Designing a nanobody against an Acinetobacter DUF2314 domain-containing protein

The target is a DUF2314 domain-containing protein from Acinetobacter, possibly a single domain of it: MYSLLDCIAQNNEHPTTFHIPDAEDIAQLKVGDFAKIVFLYDETVHTPHGVPVNSERMWIKITEINNSEFKGELDNEPNNKKLSLGMDIKFETKHICNVNFN

The starting nanobody, numbered sequentially along its chain, is: QVQLVETGGGSVQAGDSLTLSCAASERTDSFDELGWYRQVPGKEREPVAALYLSTNLANYADSVEGRFTISRDNAKNTMYLRMSSLKPEDTAVYYCAAFRYLVRGKRDLYWGQGTQVTVSS

Structure prediction before any mutation:
Amino acid sequence: MYSLLDCIAQNNEHPTTFHIPDAEDIAQLKVGDFAKIVFLYDETVHTPHGVPVNSERMWIKITEINNSEFKGELDNEPNNKKLSLGMDIKFETKHICNVNFN
Amino acid sequence: QVQLVETGGGSVQAGDSLTLSCAASERTDSFDELGWYRQVPGKEREPVAALYLSTNLANYADSVEGRFTISRDNAKNTMYLRMSSLKPEDTAVYYCAAFRYLVRGKRDLYWGQGTQVTVSS
Repeated sequence: MYSLLDCIAQNNEHPTTFHIPDAEDIAQLKVGDFAKIVFLYDETVHTPHGVPVNSERMWIKITEINNSEFKGELDNEPNNKKLSLGMDIKFETKHICNVNFN
Repeated sequence: QVQLVETGGGSVQAGDSLTLSCAASERTDSFDELGWYRQVPGKEREPVAALYLSTNLANYADSVEGRFTISRDNAKNTMYLRMSSLKPEDTAVYYCAAFRYLVRGKRDLYWGQGTQVTVSS
């Protein structure tokens, strides 16, 4: 099971080390663009060769935008095996820590 | 091209402390994970510590937990590995690494040149 980091709250707490996009950049997002979000895991993910993982910051290819609500497909291969490349992800404006315009 | 340069390695006695530094040629907060790895001759490189920049949380290999601390100084684009209570088993070449996910399934992974740590009994 996972949750998503509230990136606005994180930026408020760590303004010089954790950045978020300007509101104008978020407003310009369209279907086919990418948003980066932070997955928070409720259990440590162990790999045979790696340090345990409790979170992953990954890209989502946007497939739907409705005001502040987004849907998209996971664009990276996650270490957490309960997630998969191409998986449908719902998120909100507050979860976005970076953007990439296609 | 990002460059990572390790310093601070050397020879010490068991029980001593040593701090490694890794200077980056660009802002470290552009990465998703910063880490330290080590390699003993004839074995594969293994992870030692990771720092996740989105949460500012650190994870450690079981063999070093409680003895090693990863940290960074964002203003200096430098990360550190503070090693205490060193054991002969910690003898290895230590590498810093910087990782980020990119769109379209891509990723960047950069390595430093490595710095030798030798712990004598």

All structures and binding outcomes here are computed predictions, not measurements.

The first variant makes the binder mutations Asp29Arg, Phe31Ser, Tyr52Leu and Arg104Thr, and computed binding goes down. Leu52 still rests on target Val53 but cannot make tyrosine's hydrogen bond to the target Pro52 backbone. In CDR3, Thr104 loses arginine's packing against target Phe34 and its hydrogen bond to target Asn102, a plausible cost of shortening this side chain. The start remains the working design.

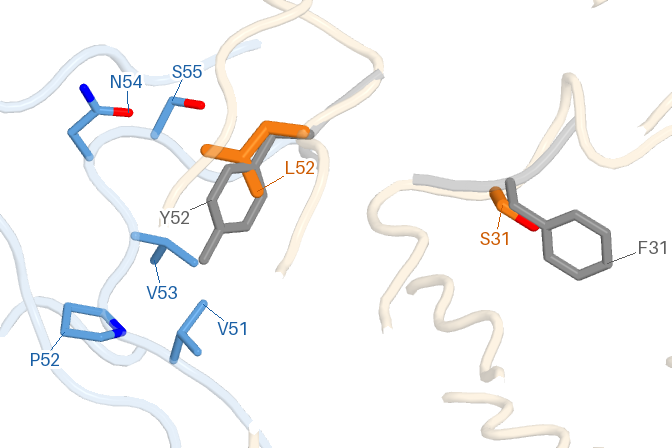
Tyr52Leu and Phe31Ser with target Val51 to Ser55; in close-ups, old side chains are gray, new ones orange and target residues blue. Dashes in these pictures mark polar contacts in a single prediction; only those that persist from model to model count as bonds in the text.

With Tyr52Leu, Asn59Ser, Tyr101Leu and Val103Gly, computed binding falls sharply. Binder Val103 lies against target Phe34, Trp59 and Asn100, and glycine has no side chain to cover that largely aromatic patch, which probably matters. Binder Ser59 also gives up packing on target Val51 and Pro52, while Leu101 keeps its packing but loses several hydrogen bonds.

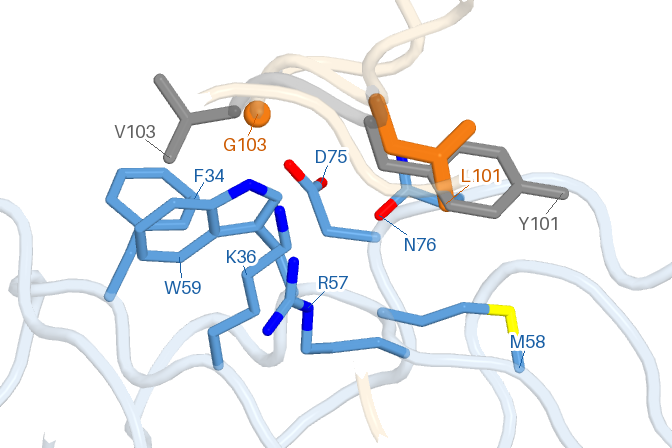
Tyr101Leu and Val103Gly with target Phe34, Met58, Trp59 and Asn76.

Next come Ser54Gly, Arg104Tyr and Lys106Arg, and computed binding goes up. Tyr104 preserves arginine's contacts with target Phe34, Asp75 and Asn102, now with a ring to set against the phenylalanine. Arg106 gains a hydrogen bond from its backbone to target Asn76. In CDR2, Gly54 only grazes target Val38 and Arg57, where serine packed, so any benefit there is not evident from the contacts. All three mutations enter the working design.

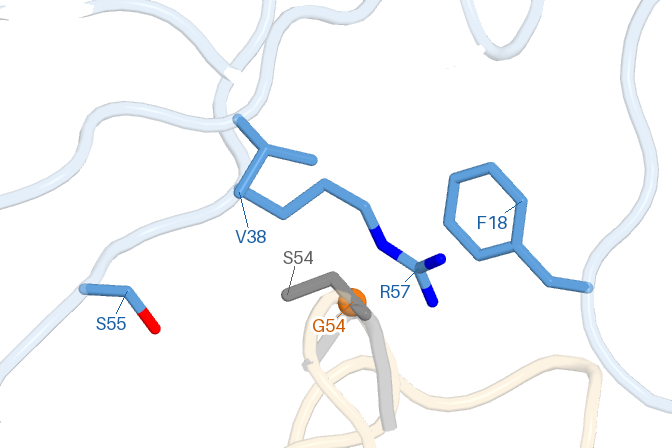
Ser54Gly with target Phe18, Val38, Ser55 and Arg57.

Combining Ala50Ile, Tyr52Arg and Tyr101Leu lowers computed binding. Binder Ile50 and Arg52 still touch target Val51 and Val53, respectively, although a charged arginine seems a poor partner for valine. Leu101 stays against target Met58 and Asn76 but no longer hydrogen-bonds to Glu56 or the Glu77 backbone. The contacts do not single out a cause.

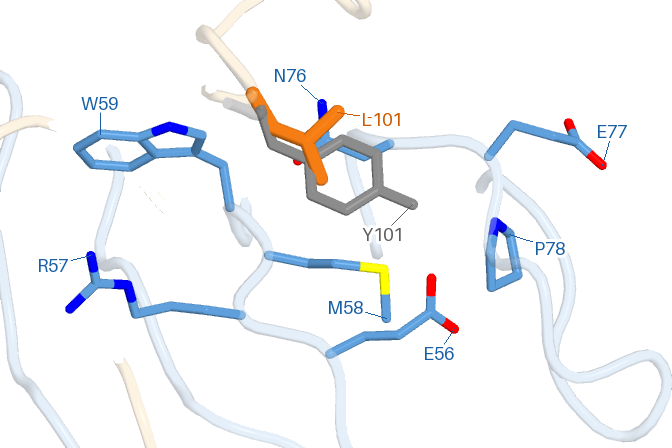
Tyr101Leu with target Glu56, Met58, Asn76 and Glu77.

Asn56Asp, Leu102Ser and Tyr104Leu together send computed binding far down. Leu104 keeps the packing on target Phe34 but has no polar group for target Asn102. Binder Ser102 retains its backbone bond to target Asn76, and Asp56 loses what were only faint contacts. Binder Pro47 and Ala50 also come away from target Val51, so the damage may extend beyond the mutated sites.

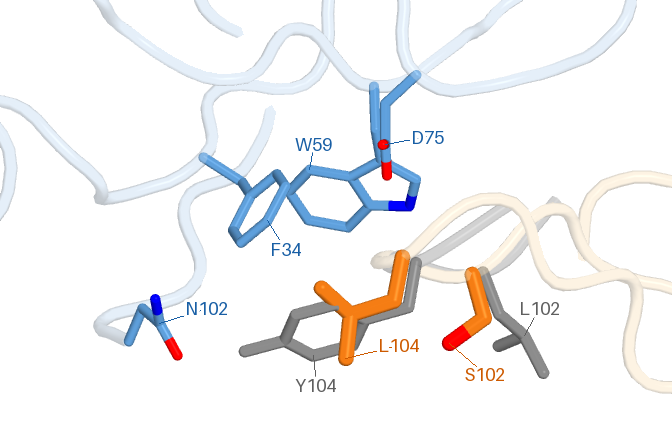
Tyr104Leu and Leu102Ser with target Phe34, Trp59, Asp75 and Asn102.

The pair Tyr101Arg and Val103Gly brings a steep drop in computed binding, and the complex can no longer be modelled with confidence. There are thus no reliable new contacts to read. The original side chains cover target Met58, Asn76, Phe34 and Trp59, so changing both plausibly removes the main grip of CDR3.

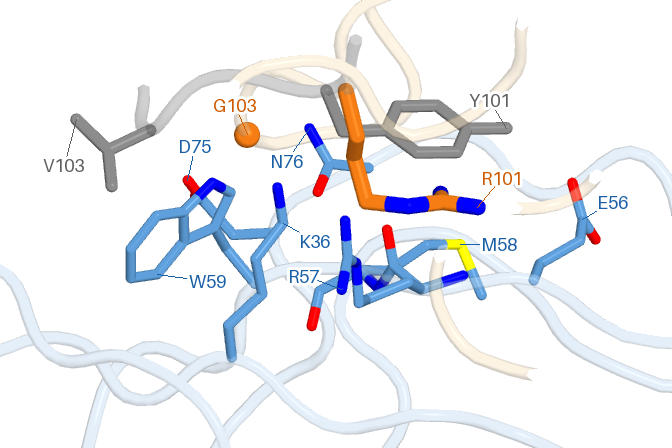
Tyr101Arg and Val103Gly laid onto the earlier pose, with target Glu56, Met58, Trp59 and Asn76.

For Asp29Thr, Ala50Gly, Asn56Asp and Leu102Val, computed binding is much lower. Gly50 lacks the methyl group that meets target Val51, Asp56 again finds no steady partner, and binder Tyr52 loses its bond to the target Pro52 backbone. Val102 keeps its backbone bond to target Asn76. These modest changes do not fully explain so large a loss.

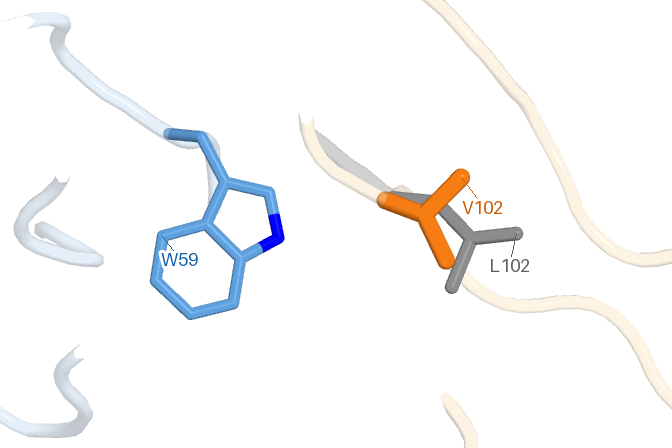
Leu102Val with target Trp59.

The next variant carries Gly54Asp, Leu102Ile and Val103Pro, and computed binding goes down heavily. Binder Ile102 and Pro103 preserve their predecessors' contacts. Asp54 adds hydrogen bonds to target Gln10 and Ser55, but brings a charge up against nonpolar Val38, and binder Phe31 loses its backbone bond to target Arg57. Stripping water from that charge could cost more than the new bonds return.

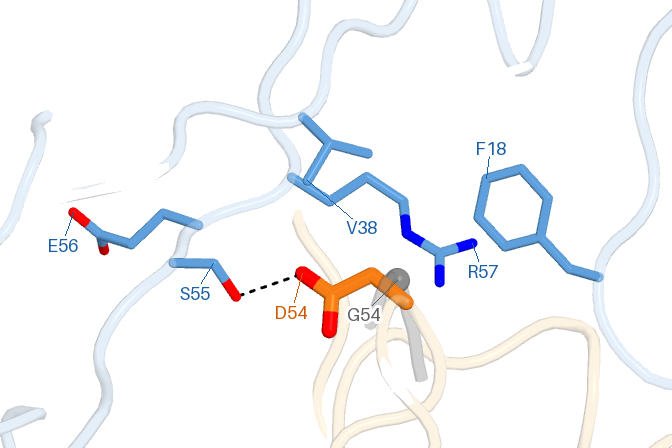
Gly54Asp with target Phe18, Val38, Ser55 and Arg57.

Asn56Thr, Asn59Tyr and Tyr101Lys leave computed binding about level. Lys101 forms a salt bridge with target Glu56, while its long aliphatic stem takes over the packing on Met58 and Asn76. Binder Thr56 gains contact with target His14, and binder Tyr59 trades a hydrogen bond for packing on target Val51 and Pro52. Gains and losses may cancel, and the working design stays as it is.

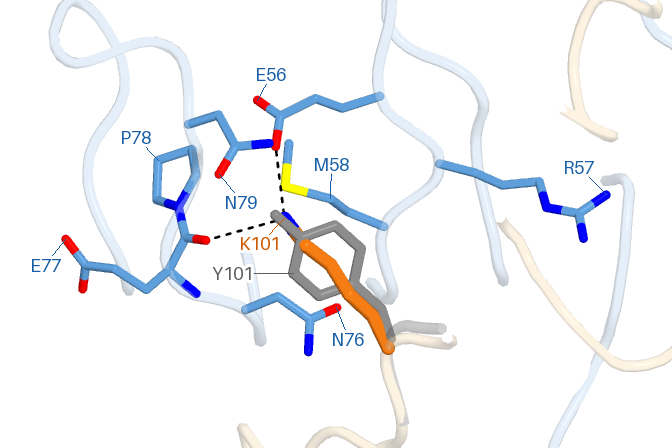
Tyr101Lys with target Glu56, Met58, Asn76 and Glu77.

With Thr28Ile and Tyr52Leu, computed binding rises. Position 28 in CDR1 has no steady target contact before or after. Leu52 gives up the bond to the target Pro52 backbone but remains a hydrophobic partner for Val53, and binder Phe99 and Leu109 now reach target His49, suggesting a subtle resettling. Both mutations are kept. Tyr52Leu also appeared in two losing variants, which shows how companions can obscure an acceptable mutation.

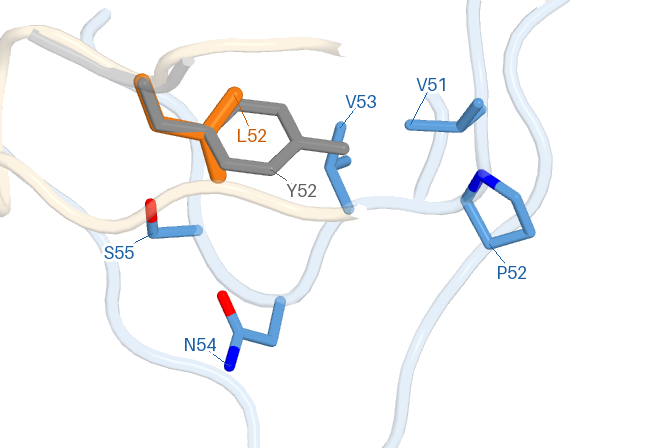
Tyr52Leu with target Val51, Pro52 and Val53.

Asp32His, Gly54Asn, Tyr101Ser and Gly105Arg cut computed binding severely, and the nanobody adopts a different pose. His32 lacks aspartate's salt bridges to target Lys36 and Arg57 and sits instead by Trp59 and Asp75. Ser101 no longer covers target Met58, and Arg105 loses glycine's backbone bonds to target Asp75. Removing several anchors at once probably lets the binder shift.

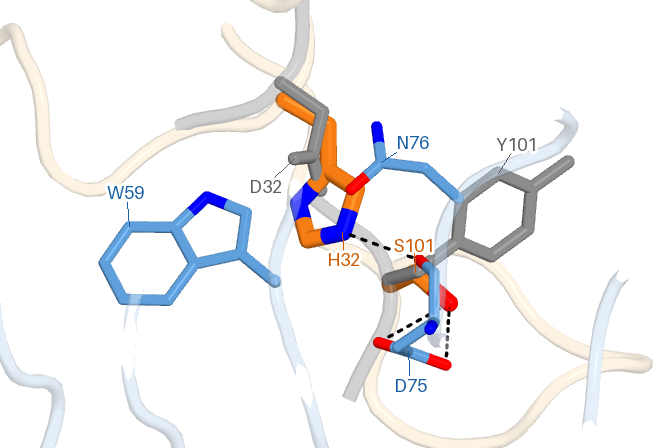
Tyr101Ser and Asp32His with target Trp59, Asp75 and Asn76, the old binder laid onto the new pose.

Computed binding hardly moves with Leu57Thr, Val103Pro and Tyr104Arg. Proline covers target Phe34, Trp59 and Asn100 as valine does, and Arg104 matches tyrosine's contacts with target Phe34, Asp75 and Asn102. Binder Thr57 is peripheral. None is adopted, but the result suggests that proline was not the main problem in the Gly54Asp variant.

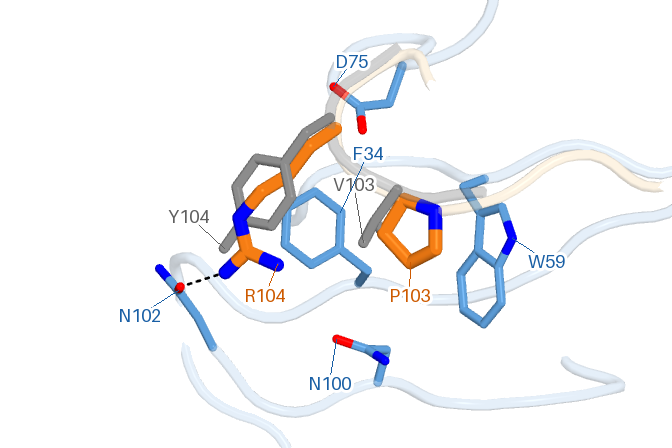
Val103Pro and Tyr104Arg with target Phe34, Trp59, Asp75, Asn100 and Asn102.

Glu33Gln with Gly54Ala also leaves computed binding essentially unchanged. Gln33 loses glutamate's hydrogen bond to target His49. Ala54 packs on target Val38 and Arg57 and makes a backbone bond to Gln10, while binder Thr55 loses its own. A methyl group appears to fit here, though the working design keeps glycine.

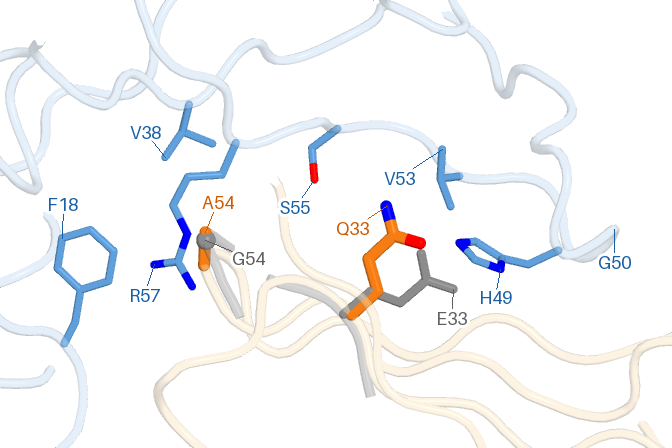
Gly54Ala and Glu33Gln with target Val38, His49 and Arg57.

The set Gly54Arg, Phe99Leu, Gly105His and Leu109Thr pushes computed binding far down. Binder Leu99 and Thr109, both smaller than before, leave target His49. Arg54 places a long, positive side chain against target Val38, near Arg57, which is likely unfavorable. His105 adds contacts with target Asp75 and Leu85, but the variant loses despite them.

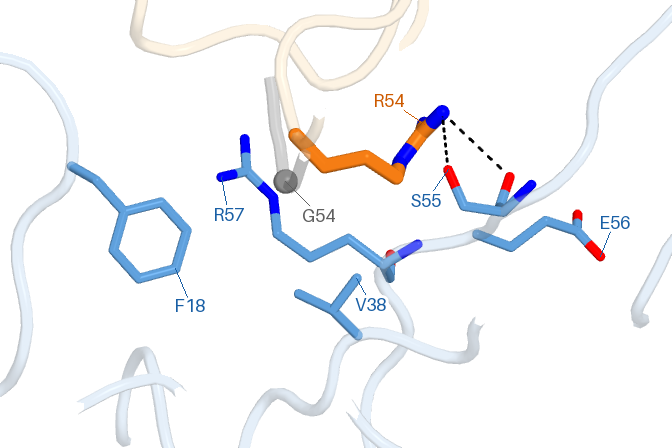
Gly54Arg with target Phe18, Val38, Glu56 and Arg57.

Gly54Phe, Thr55Ser, Asn59Val and Gly105Lys reduce computed binding. Phe54 packs among target Leu5, Phe18, Val38 and Leu40, and Lys105 forms a salt bridge with target Asp75. Meanwhile, binder Ser55 and Val59 lose hydrogen bonds to target Gln10 and the Pro52 backbone, respectively, and binder Phe99 leaves target His49. Bulk replacing the two glycines may strain the fit, however attractive its local contacts look.

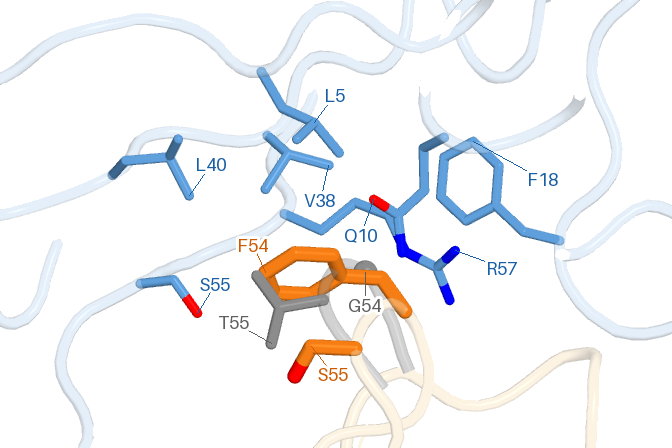
Gly54Phe and Thr55Ser with target Leu5, Gln10, Phe18, Val38 and Leu40.

After Leu57Thr, Tyr101Phe, Asp108Glu and Leu109Tyr, computed binding goes up. Phe101 keeps the packing on target Met58 and Asn76 and the backbone bond to Trp59, so tyrosine's hydrogen bond to target Glu56 appears dispensable. Tyr109 sets a ring against target His49, and framework Trp111 joins it as Phe99 withdraws. Binder Thr57 and Glu108 have no steady contacts. The aromatic packing may explain the gain, though no mutation is isolated, and all four join the working design.

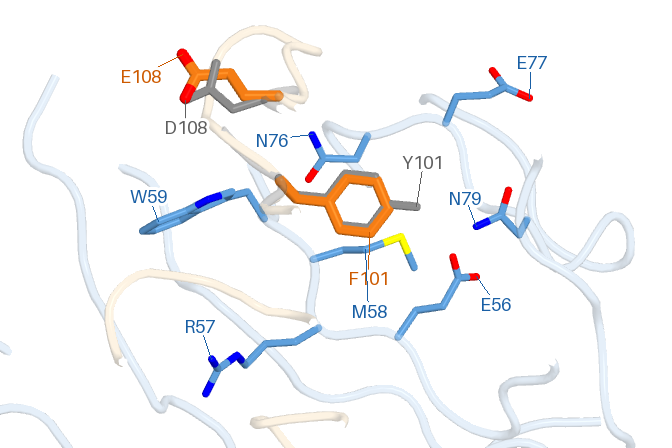
Tyr101Phe and Asp108Glu with target Glu56, Met58, Trp59 and Asn76.

Thr55Pro and Tyr104Asp produce a large fall in computed binding. Pro55 gains contacts with target Gln10 and Ser55. Asp104, however, loses target Phe34 and Asn102 and puts a negative charge close to target Asp75. Lost packing combined with repulsion is the likeliest explanation.

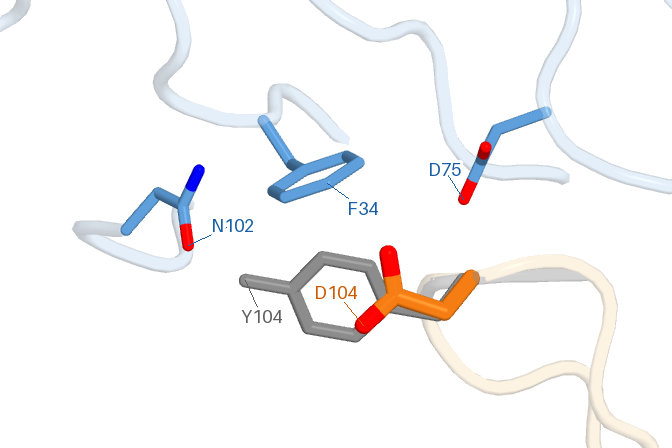
Tyr104Asp with target Phe34, Asp75 and Asn102.

With Asp32Ser, Leu102Trp, Gly105His and Tyr109Gly, computed binding drops steeply and no dependable pose emerges. Serine cannot make the salt bridges to target Lys36 and Arg57, and glycine cannot supply a ring for target His49. The bulkier binder Trp102 and His105 might also crowd the target loop around Asp75, but this is conjecture without a reliable structure.

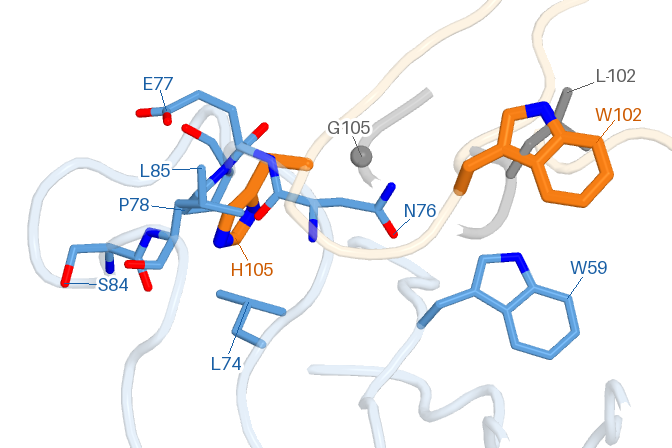
Leu102Trp and Gly105His laid onto the earlier pose, with target Trp59, Asn76 and Leu85.

The best design overall carries Thr28Ile, Tyr52Leu, Ser54Gly, Leu57Thr, Tyr101Phe, Arg104Tyr, Lys106Arg, Asp108Glu and Leu109Tyr. Its computed binding is far above that of the start, and its interface is predicted with confidence.

Its sequence is: QVQLVETGGGSVQAGDSLTLSCAASERIDSFDELGWYRQVPGKEREPVAALLLGTNTANYADSVEGRFTISRDNAKNTMYLRMSSLKPEDTAVYYCAAFRFLVYGRREYYWGQGTQVTVSS

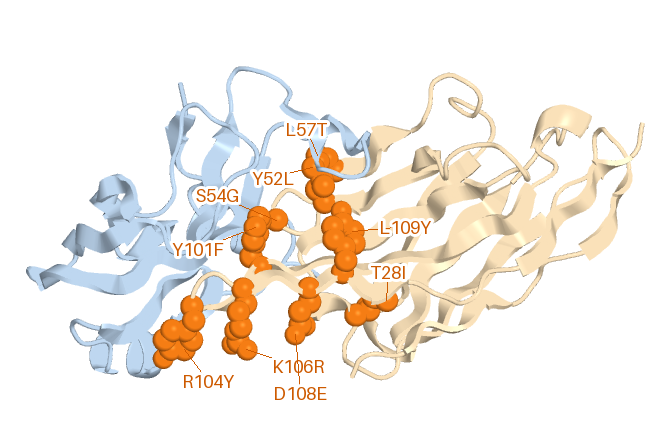
The final complex, with the target pale blue, the binder pale orange and side chains that differ from the start as orange spheres.

Because mutations always come in groups, the preferences at individual positions are inferences. The predictions favor a CDR3 that covers the target's Phe34, Met58 and Trp59 while its backbone hydrogen-bonds to Asp75 and Asn76. Binder position 101 suits an aromatic ring, with lysine apparently tolerated. Position 103 needs a compact nonpolar residue, valine or proline. Position 104 does best with tyrosine or arginine, long enough to pack on target Phe34 and polar enough to bond to target Asn102. Binder Leu102 and Gly105 are best retained, since every variant replacing either lowers computed binding.

Elsewhere, the predictions favor binder Asp32 opposite target Lys36 and Arg57, leucine at 52 against target Val53, glycine or alanine at 54, and aromatic Tyr109 and Trp111 against target His49. They argue against larger or charged residues at binder position 54, aspartate at 56 or 104, glycine at 103, and shrinking the side chains that meet target His49.